# Swapping residues on a nanobody against an alphaproteobacterial nuclease-like protein

The target is a Phage-Barnase-EndoU-ColicinE5/D-RelE like nuclease 3 domain-containing protein from Alphaproteobacteria, possibly just one domain of it. The binder is a 114-residue nanobody.

Target sequence: MSMTPILHPSGALAFGRLLEMRAPGIILPAGEIRLFHGRHNGPNRGFGAEHIWAEHEREMVAAGFLDFDGVAGYVATIIREGTPVFFGDHSWRSLRVMAVRSRTGTAIVEHRAPRGEDAHWSVITAFSGTKTHGTRVGTVR

Starting binder: QVQLVESGGGLVQAGGSLRLSCAASGSIADFKILGWYRQAPGKQRELVAAIINRGIIVYADSVKGRFTLSRDNAKNTVYLQMNSLKPEDTAVYYCNVEDDTSYWGQGTQVTVSS

Predicted complex (target, then binder):
């Protein structure tokens, strides 16, 4: 249910791809970027489209994405080929990077390696702020 | 339930090397986190190195390039190769494995003399 994939507006499963990225003390793995229906568990708690809509619907509407079905399009404006990717200081227990598209917004993606499934980068949240944190480590493909 | 036994600690001169081993009583292949922490007297326990997400290795900044984390799934053992040891590496080193529950060893003392 929360792990139901949401397709890119093109119909693709992936929203983009990250190549292997090098940061101080860590190798960030390659993988597809995917959006799931997700879950909103409260303020700043949750992931995926449900969390994005719950937390950022006003920003989405201001950008022309008027309902929950618009979350895929909103994320797709940020996660595009060429969008720079940043890695900063955060919990070592989870690997997150920021895809920050100038004048558009930010998507936070987290690496997941569930048992019995391919590893991937899951969209946690997205919003219209573009302040970067950390060091540039790569580019969305 | 998994039990962890550390070994390989001891006294060594600065610049020397030690290899710590952590033998597990059961399979470690599917744990989400496998690694080593350390605690010096009067300090909080800190991460040294961990394998997360079944293969991603994370090192504390203070040990990068000097320590190497590895594992042998056939022996259910996690290793920490410690090279170019410094007096500030002196601590009790603890093995940790984690999925829904966190399991810890008793610790092994590493002492690095000047």
């Amino acid at each position: 249910m929360s792990m139901t994939p949401i397709l890119h507006p093109s119909g693709a499963l992936a929203f983009g791809r990250l190549l292997e990225m090098r940061a101080p003390g860590i190798i960030l793995p390659a993988g597809e970027i995917r959006l799931f229906h997700g879950r909103h568990n409260g303020p700043n708690r949750g992931f995926g489209a449900e969390h994005i809509w719950a937390e950022h619907e006003r920003e989405m509407v201001a950008a022309g994405f008027l309902d929950f079905d618009g979350v895929a399009g909103y994320v797709a404006t940020i996660i595009r080929e060429g969008t720079p990717v940043f890695f900063g200081d955060h919990s070592w227990r989870s690997l997150r990077v920021m895809a920050v598209r100038s004048r558009t917004g930010t998507a936070i993606v987290e690496h997941r390696a569930p048992r019995g499934e391919d590893a991937h980068w899951s969209v946690i949240t997205a919003f219209s702020g573009t302040k970067t944190h950390g060091t540039r480590v790569g580019t969305v493909r | 339930q998994v039990q962890l036994v550390e070994s390989g600690g001891g006294l060594v001169q600065a610049g020397g090397s030690l290899r710590l081993s952590c033998a597990a009583s059961g399979s470690i292949a599917d744990f989400k986190i496998l690694g080593w922490y350390r605690q010096a007297p009067g300090k909080q326990r800190e991460l040294v190195a961990a394998i997360i997400n079944r293969g991603i290795i994370v090192y504390a900044d203070s040990v990068k390039g000097r320590f190497t984390l590895s594992r042998d799934n056939a022996k259910n053992t996690v290793y920490l190769q410690m090279n170019s040891l410094k007096p500030e590496d002196t601590a009790v080193y603890y093995c940790n494995v984690e999925d829904d529950t966190s399991y810890w060893g008793q610790g092994t003392q590493v002492t690095v003399s000047s």

The target site comprises strand residues I26, I27, L28 and H111, with loop residues G25, P29, L95, R96, A113 through E117, and A119. Numbering is sequential along each chain and follows no antibody scheme. All structures and outcomes here are computed predictions, not measurements. Each trial builds on the working design, the best one so far.

## Trial 1: D30W, N53D, I57W

In the binder's CDR1, D30 rests against target R115. In CDR2, N53 hydrogen-bonds to target H111, and I57 grazes target G25 and I26. Bearing these swaps, the binder is predicted to bind more strongly.

W30 covers target R115 and G116, D53 forms a salt bridge with target R96, and W57 lies against target I27, their backbones hydrogen-bonded. Binder I33 and Y37 let go of target R93. Charge pairing and a strand-like backbone contact plausibly help, though no swap is tested alone. All three carry forward.

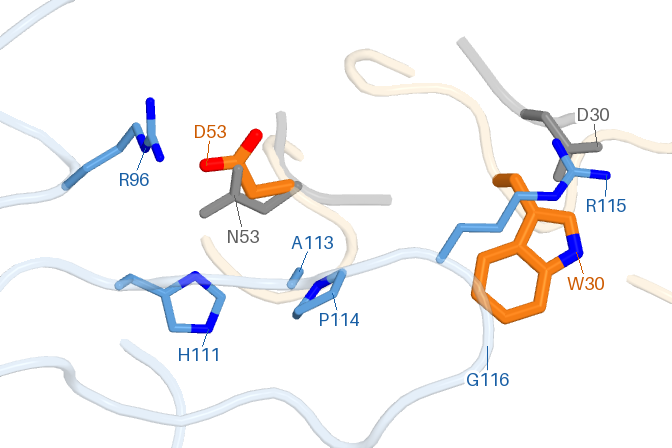
N53D and D30W near target R96, H111, R115 and G116, with old side chains gray, new ones orange and target residues blue. Throughout, dashed lines are the polar contacts of just the one model drawn; the discussion ignores those that don't recur across predictions.

## Trial 2: R54S, G55D, I56T

In CDR2, R54 hydrogen-bonds to the target backbone at A113 and P114, G55 skims target I27 through P29, and I56 nestles among target I26, L28, P29, R96 and H111. In this variant, the modelled bond with the target is far weaker than in the working design.

No reliable pose emerges. Shortening R54 and putting polar groups beside a largely hydrophobic patch could both be costly.

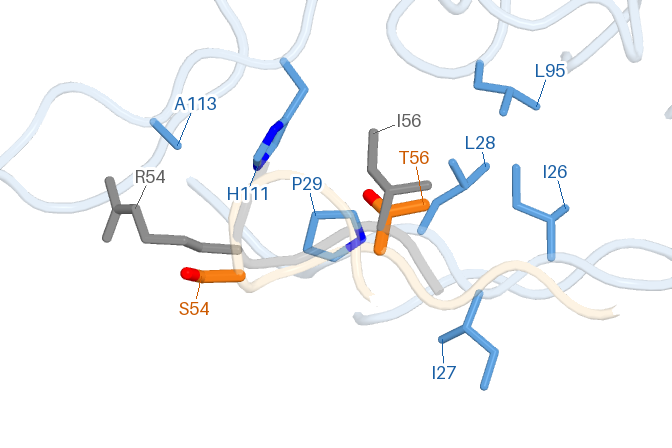
I56T and R54S, laid onto the earlier design's pose, near target I26, L28, P29, H111 and A113.

## Trial 3: Y59W

Binder Y59, in CDR2, makes a backbone-to-backbone hydrogen bond with target G25. Once Y59W is in place, the binder is predicted to bind far more tightly.

W59 keeps that bond and also lies across target G25, I26 and I27. Meanwhile, binder R54 trades its hydrogen bond to the target's P114 backbone for one to the E117 backbone. The larger indole probably buries nonpolar surface that tyrosine leaves open. Y59W joins the working design.

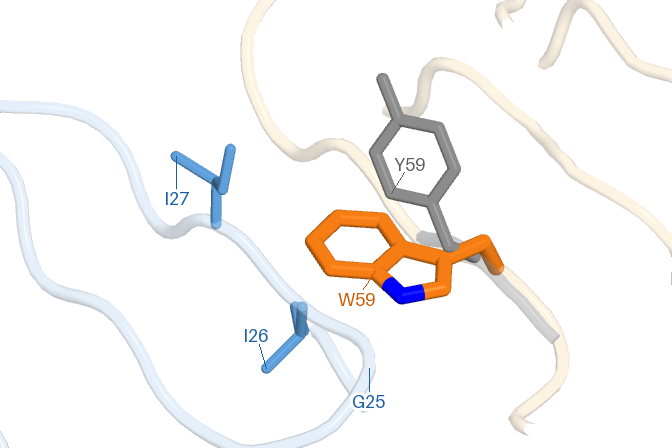
Y59W beside target G25, I26 and I27.

## Trial 4: D53W, R54T, I56V

Binder D53 now pairs with target R96, hydrogen-bonds to H111 and touches A113. Binder R54 holds the target backbone at A113 and E117, and I56 sits in the patch around target L28. Together, these swaps seem to hurt predicted binding badly.

The pose shifts. W53 touches only target A113, T54 makes neither of arginine's hydrogen bonds, and V56 loses target L28, R96 and H111 while gaining L95. Binder W57 also loses its backbone pairing. The missing polar anchors likely contribute, and the swaps are dropped.

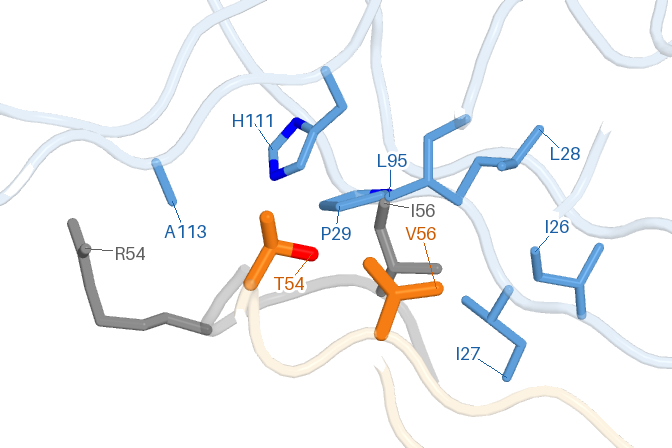
I56V and R54T among target I26, L28, P29, L95, H111 and A113.

## Trial 5: D53A, R54K, W59M

Binder D53 bridges to target R96, R54 reaches the backbone of target A113 and E117, and W59 covers target G25 through I27. With these swaps, the binder is expected to bind far less strongly.

Its placement is too uncertain to read contacts from. Losing the carboxylate, the guanidinium or the indole could each matter.

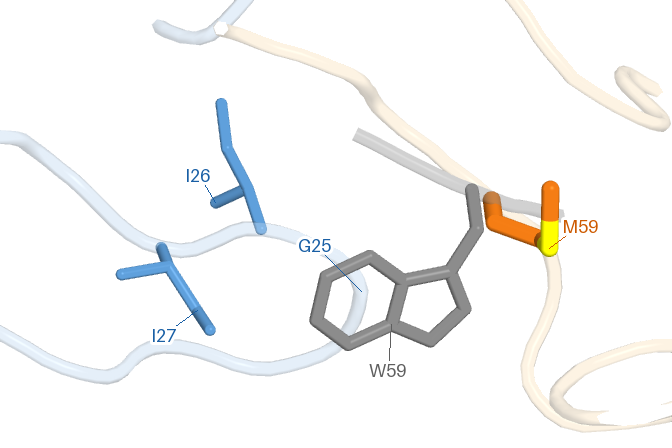
W59M next to target G25, I26 and I27.

## Trial 6: W30Y

Binder W30 leans on target R115 and G116. In the W30Y variant, the predicted bond with the target is weaker than in the working design.

Y30 keeps the contact with R115 but loses G116. The smaller ring probably covers less of this target loop, and W30 stays.

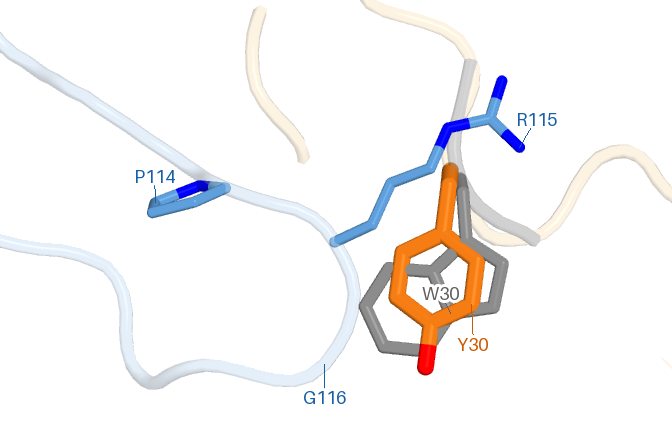
W30Y by target P114, R115 and G116.

## Trial 7: I33E, I56L, W59F

Binder I33, in CDR1, has no steady partner, while I56 occupies the patch around target L28 and W59 spans target G25 through I27. Once these swaps are made, the modelled binder holds the target far more loosely.

No dependable arrangement is found. Altered branching at 56 and a smaller ring at 59 may spoil the fit, but the new charge at 33 could also be responsible.

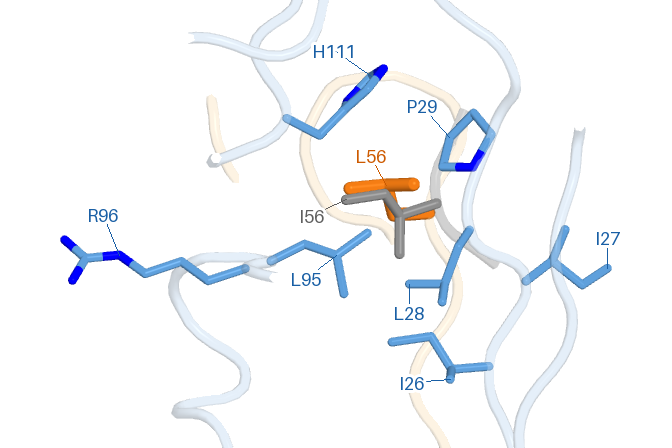
I56L amid target I26, L28, P29, L95, R96 and H111.

## Trial 8: I52E, D53N, W59Y

Binder I52 brushes target L95 and R96, D53 pairs with that same arginine, and W59 rests on target G25 through I27. This set appears very harmful to predicted binding.

The complex cannot be modelled with confidence. Returning to Y59 reverses the favorable swap of trial 3, and neutral N53 cannot form a salt bridge. A new acid at 52 apparently does not compensate.

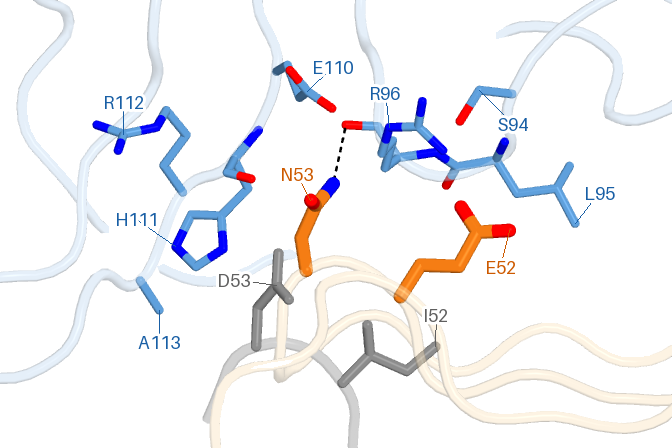
D53N and I52E near target L95, R96, H111 and A113.

## Trial 9: G55E

Binder G55 makes only glancing contact with target I27 and P29. Bearing G55E, the binder is predicted to bind far less strongly.

E55 finds no steady partner, and the pose moves. Binder D53 loses its salt bridge and W30 loses target G116, while the binder's framework residue Y37 meets target W92 and R93. The CDR2 turn may need glycine's small size or backbone freedom.

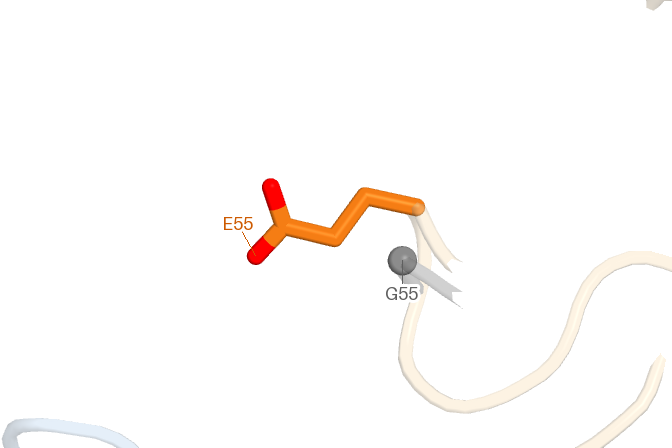
G55E with the old binder laid onto the new pose, and no target residue near enough to draw.

## Trial 10: I52M, R54S, G55A

Binder I52 lightly touches target L95 and R96, R54 bonds to the target backbone at A113 and E117, and G55 skims target I27 and P29. In this variant, computed binding is far weaker than in the working design.

M52 settles against target W92 and L95, and A55 against target P29, but S54 has no lasting contact. Binder D53 no longer lies against target R96. The added nonpolar contacts seem a poor exchange for what arginine and glycine provide.

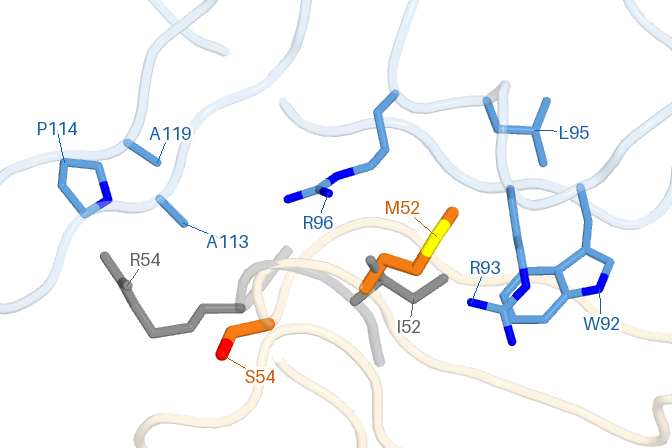
I52M and R54S with target W92, L95, R96 and A113.

## Trial 11: G55I, V58N, W59T

Binder G55 lies at the edge of target I27 and P29, V58 presses on target I26, and W59 covers target G25 through I27. Once these swaps are introduced, the binder is expected to bind far more loosely.

There is no trustworthy pose to inspect. Polar residues at 58 and 59 probably cover the hydrophobic strand poorly, and isoleucine may strain the turn at 55.

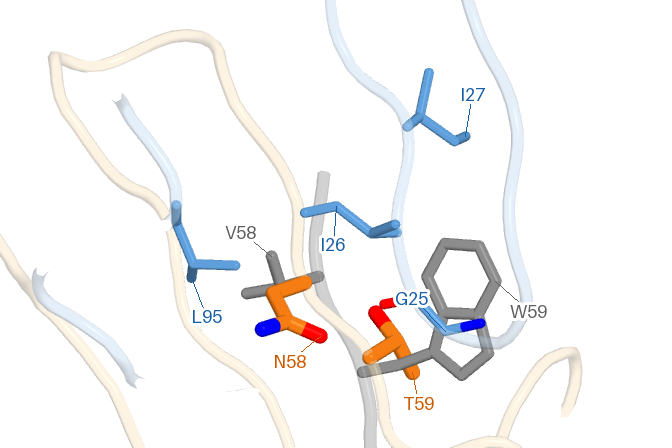
V58N and W59T alongside target G25, I26, I27 and L95.

## Trial 12: R54K

Binder R54 rests on target A113 and hydrogen-bonds to the backbone there and at E117. R54K seems to hurt predicted binding severely.

K54 keeps the A113 interactions but loses E117. The salt bridge from binder D53 and the contact of binder W30 with target G116 also disappear. Positive charge alone appears insufficient: arginine's longer, forked side chain can probably bridge backbone carbonyls that lysine cannot.

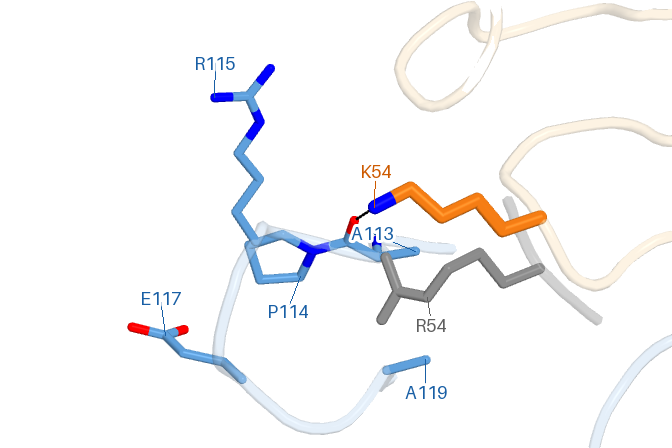
R54K near target A113, P114, R115, E117 and A119.

## Trial 13: I52L, R54Y, G55R

Binder I52 grazes target L95 and R96, R54 links the backbone of target A113 and E117, and G55 brushes target I27 and P29. Carrying these swaps, the binder is predicted to bind much less strongly.

No convincing pose results, so contacts cannot explain the drop. Losing R54 and G55 is a likely cause, since each has already proved sensitive on its own.

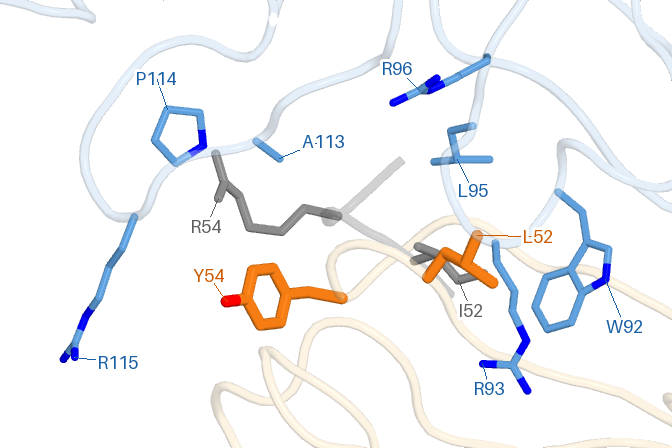
R54Y and I52L near target W92, L95, R96, A113 and P114.

## Trial 14: G55A

Binder G55 sits just within reach of target I27 and P29. In the G55A variant, the modelled bond with the target is far weaker than in the working design.

A55 touches target P29 and binder I33 meets target W92, but binder R54 loses its hydrogen bond to target E117. Since both a methyl group and glutamate are costly here, crowding or backbone geometry is a likelier explanation than charge.

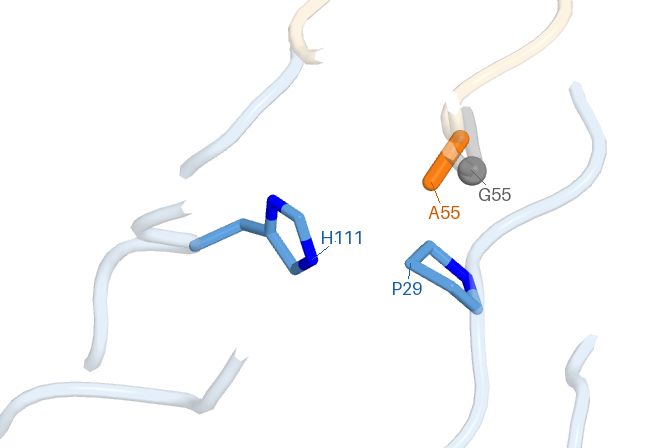
G55A beside target P29 and H111.

## Trial 15: D53F

Binder D53 forms a salt bridge with target R96, hydrogen-bonds to H111 and touches A113. Once D53F is made, the binder is predicted to bind far more loosely.

F53 still lies against target R96, and a backbone hydrogen bond links it to target H111, but the salt bridge is gone. Binder R54 also loses target E117. This spot seems to reward a small, complementary charge over aromatic bulk.

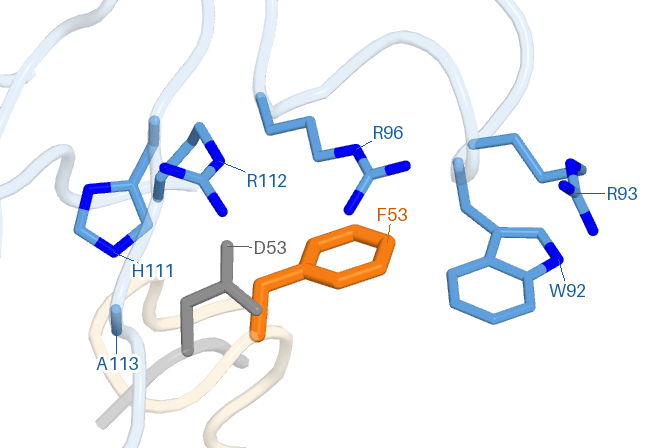
D53F with target W92, R96, H111 and A113.

## The resulting design

The best design is that of trial 3, carrying D30W, N53D, I57W and Y59W. It is predicted to bind far better than the starting nanobody, with moderate confidence in the modelled interface.

Final binder: QVQLVESGGGLVQAGGSLRLSCAASGSIAWFKILGWYRQAPGKQRELVAAIIDRGIWVWADSVKGRFTLSRDNAKNTVYLQMNSLKPEDTAVYYCNVEDDTSYWGQGTQVTVSS

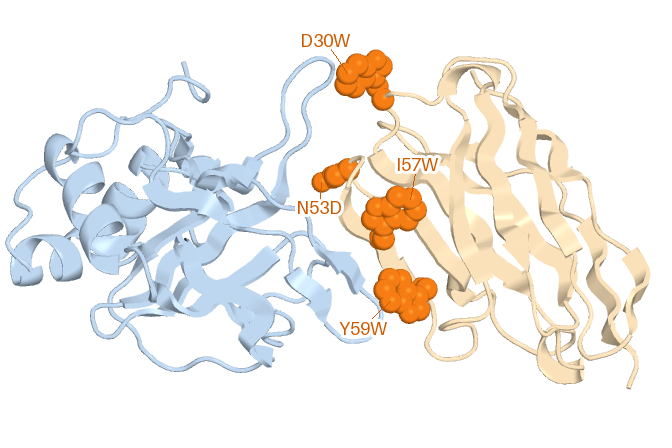
The whole final complex, with the target pale blue, the binder pale orange and side chains that differ from the start as orange spheres.

## What this target wants from a binder

The predictions favor an interface carried by CDR2. On its nonpolar side, binder I56 and V58 meet the patch around target I26, while W57 and W59 combine aromatic cover with backbone pairing to target I27 and G25. Among these, only tryptophan at 59 is supported by an isolated swap.

On its polar side, they favor aspartate at binder position 53, facing target R96 and H111, and arginine at 54, reaching the target backbone at A113 and E117. Glycine at binder position 55 probably lets both sit properly. In CDR1, tryptophan at 30 is preferred to tyrosine over target R115 and G116.

The predictions argue against adding a side chain at 55, substituting lysine at 54, or replacing the acid at 53 with an aromatic ring. Extra contacts with target W92 and R93 are no sign of progress, since they turn up in variants with weaker predicted binding that have lost CDR2 contacts elsewhere.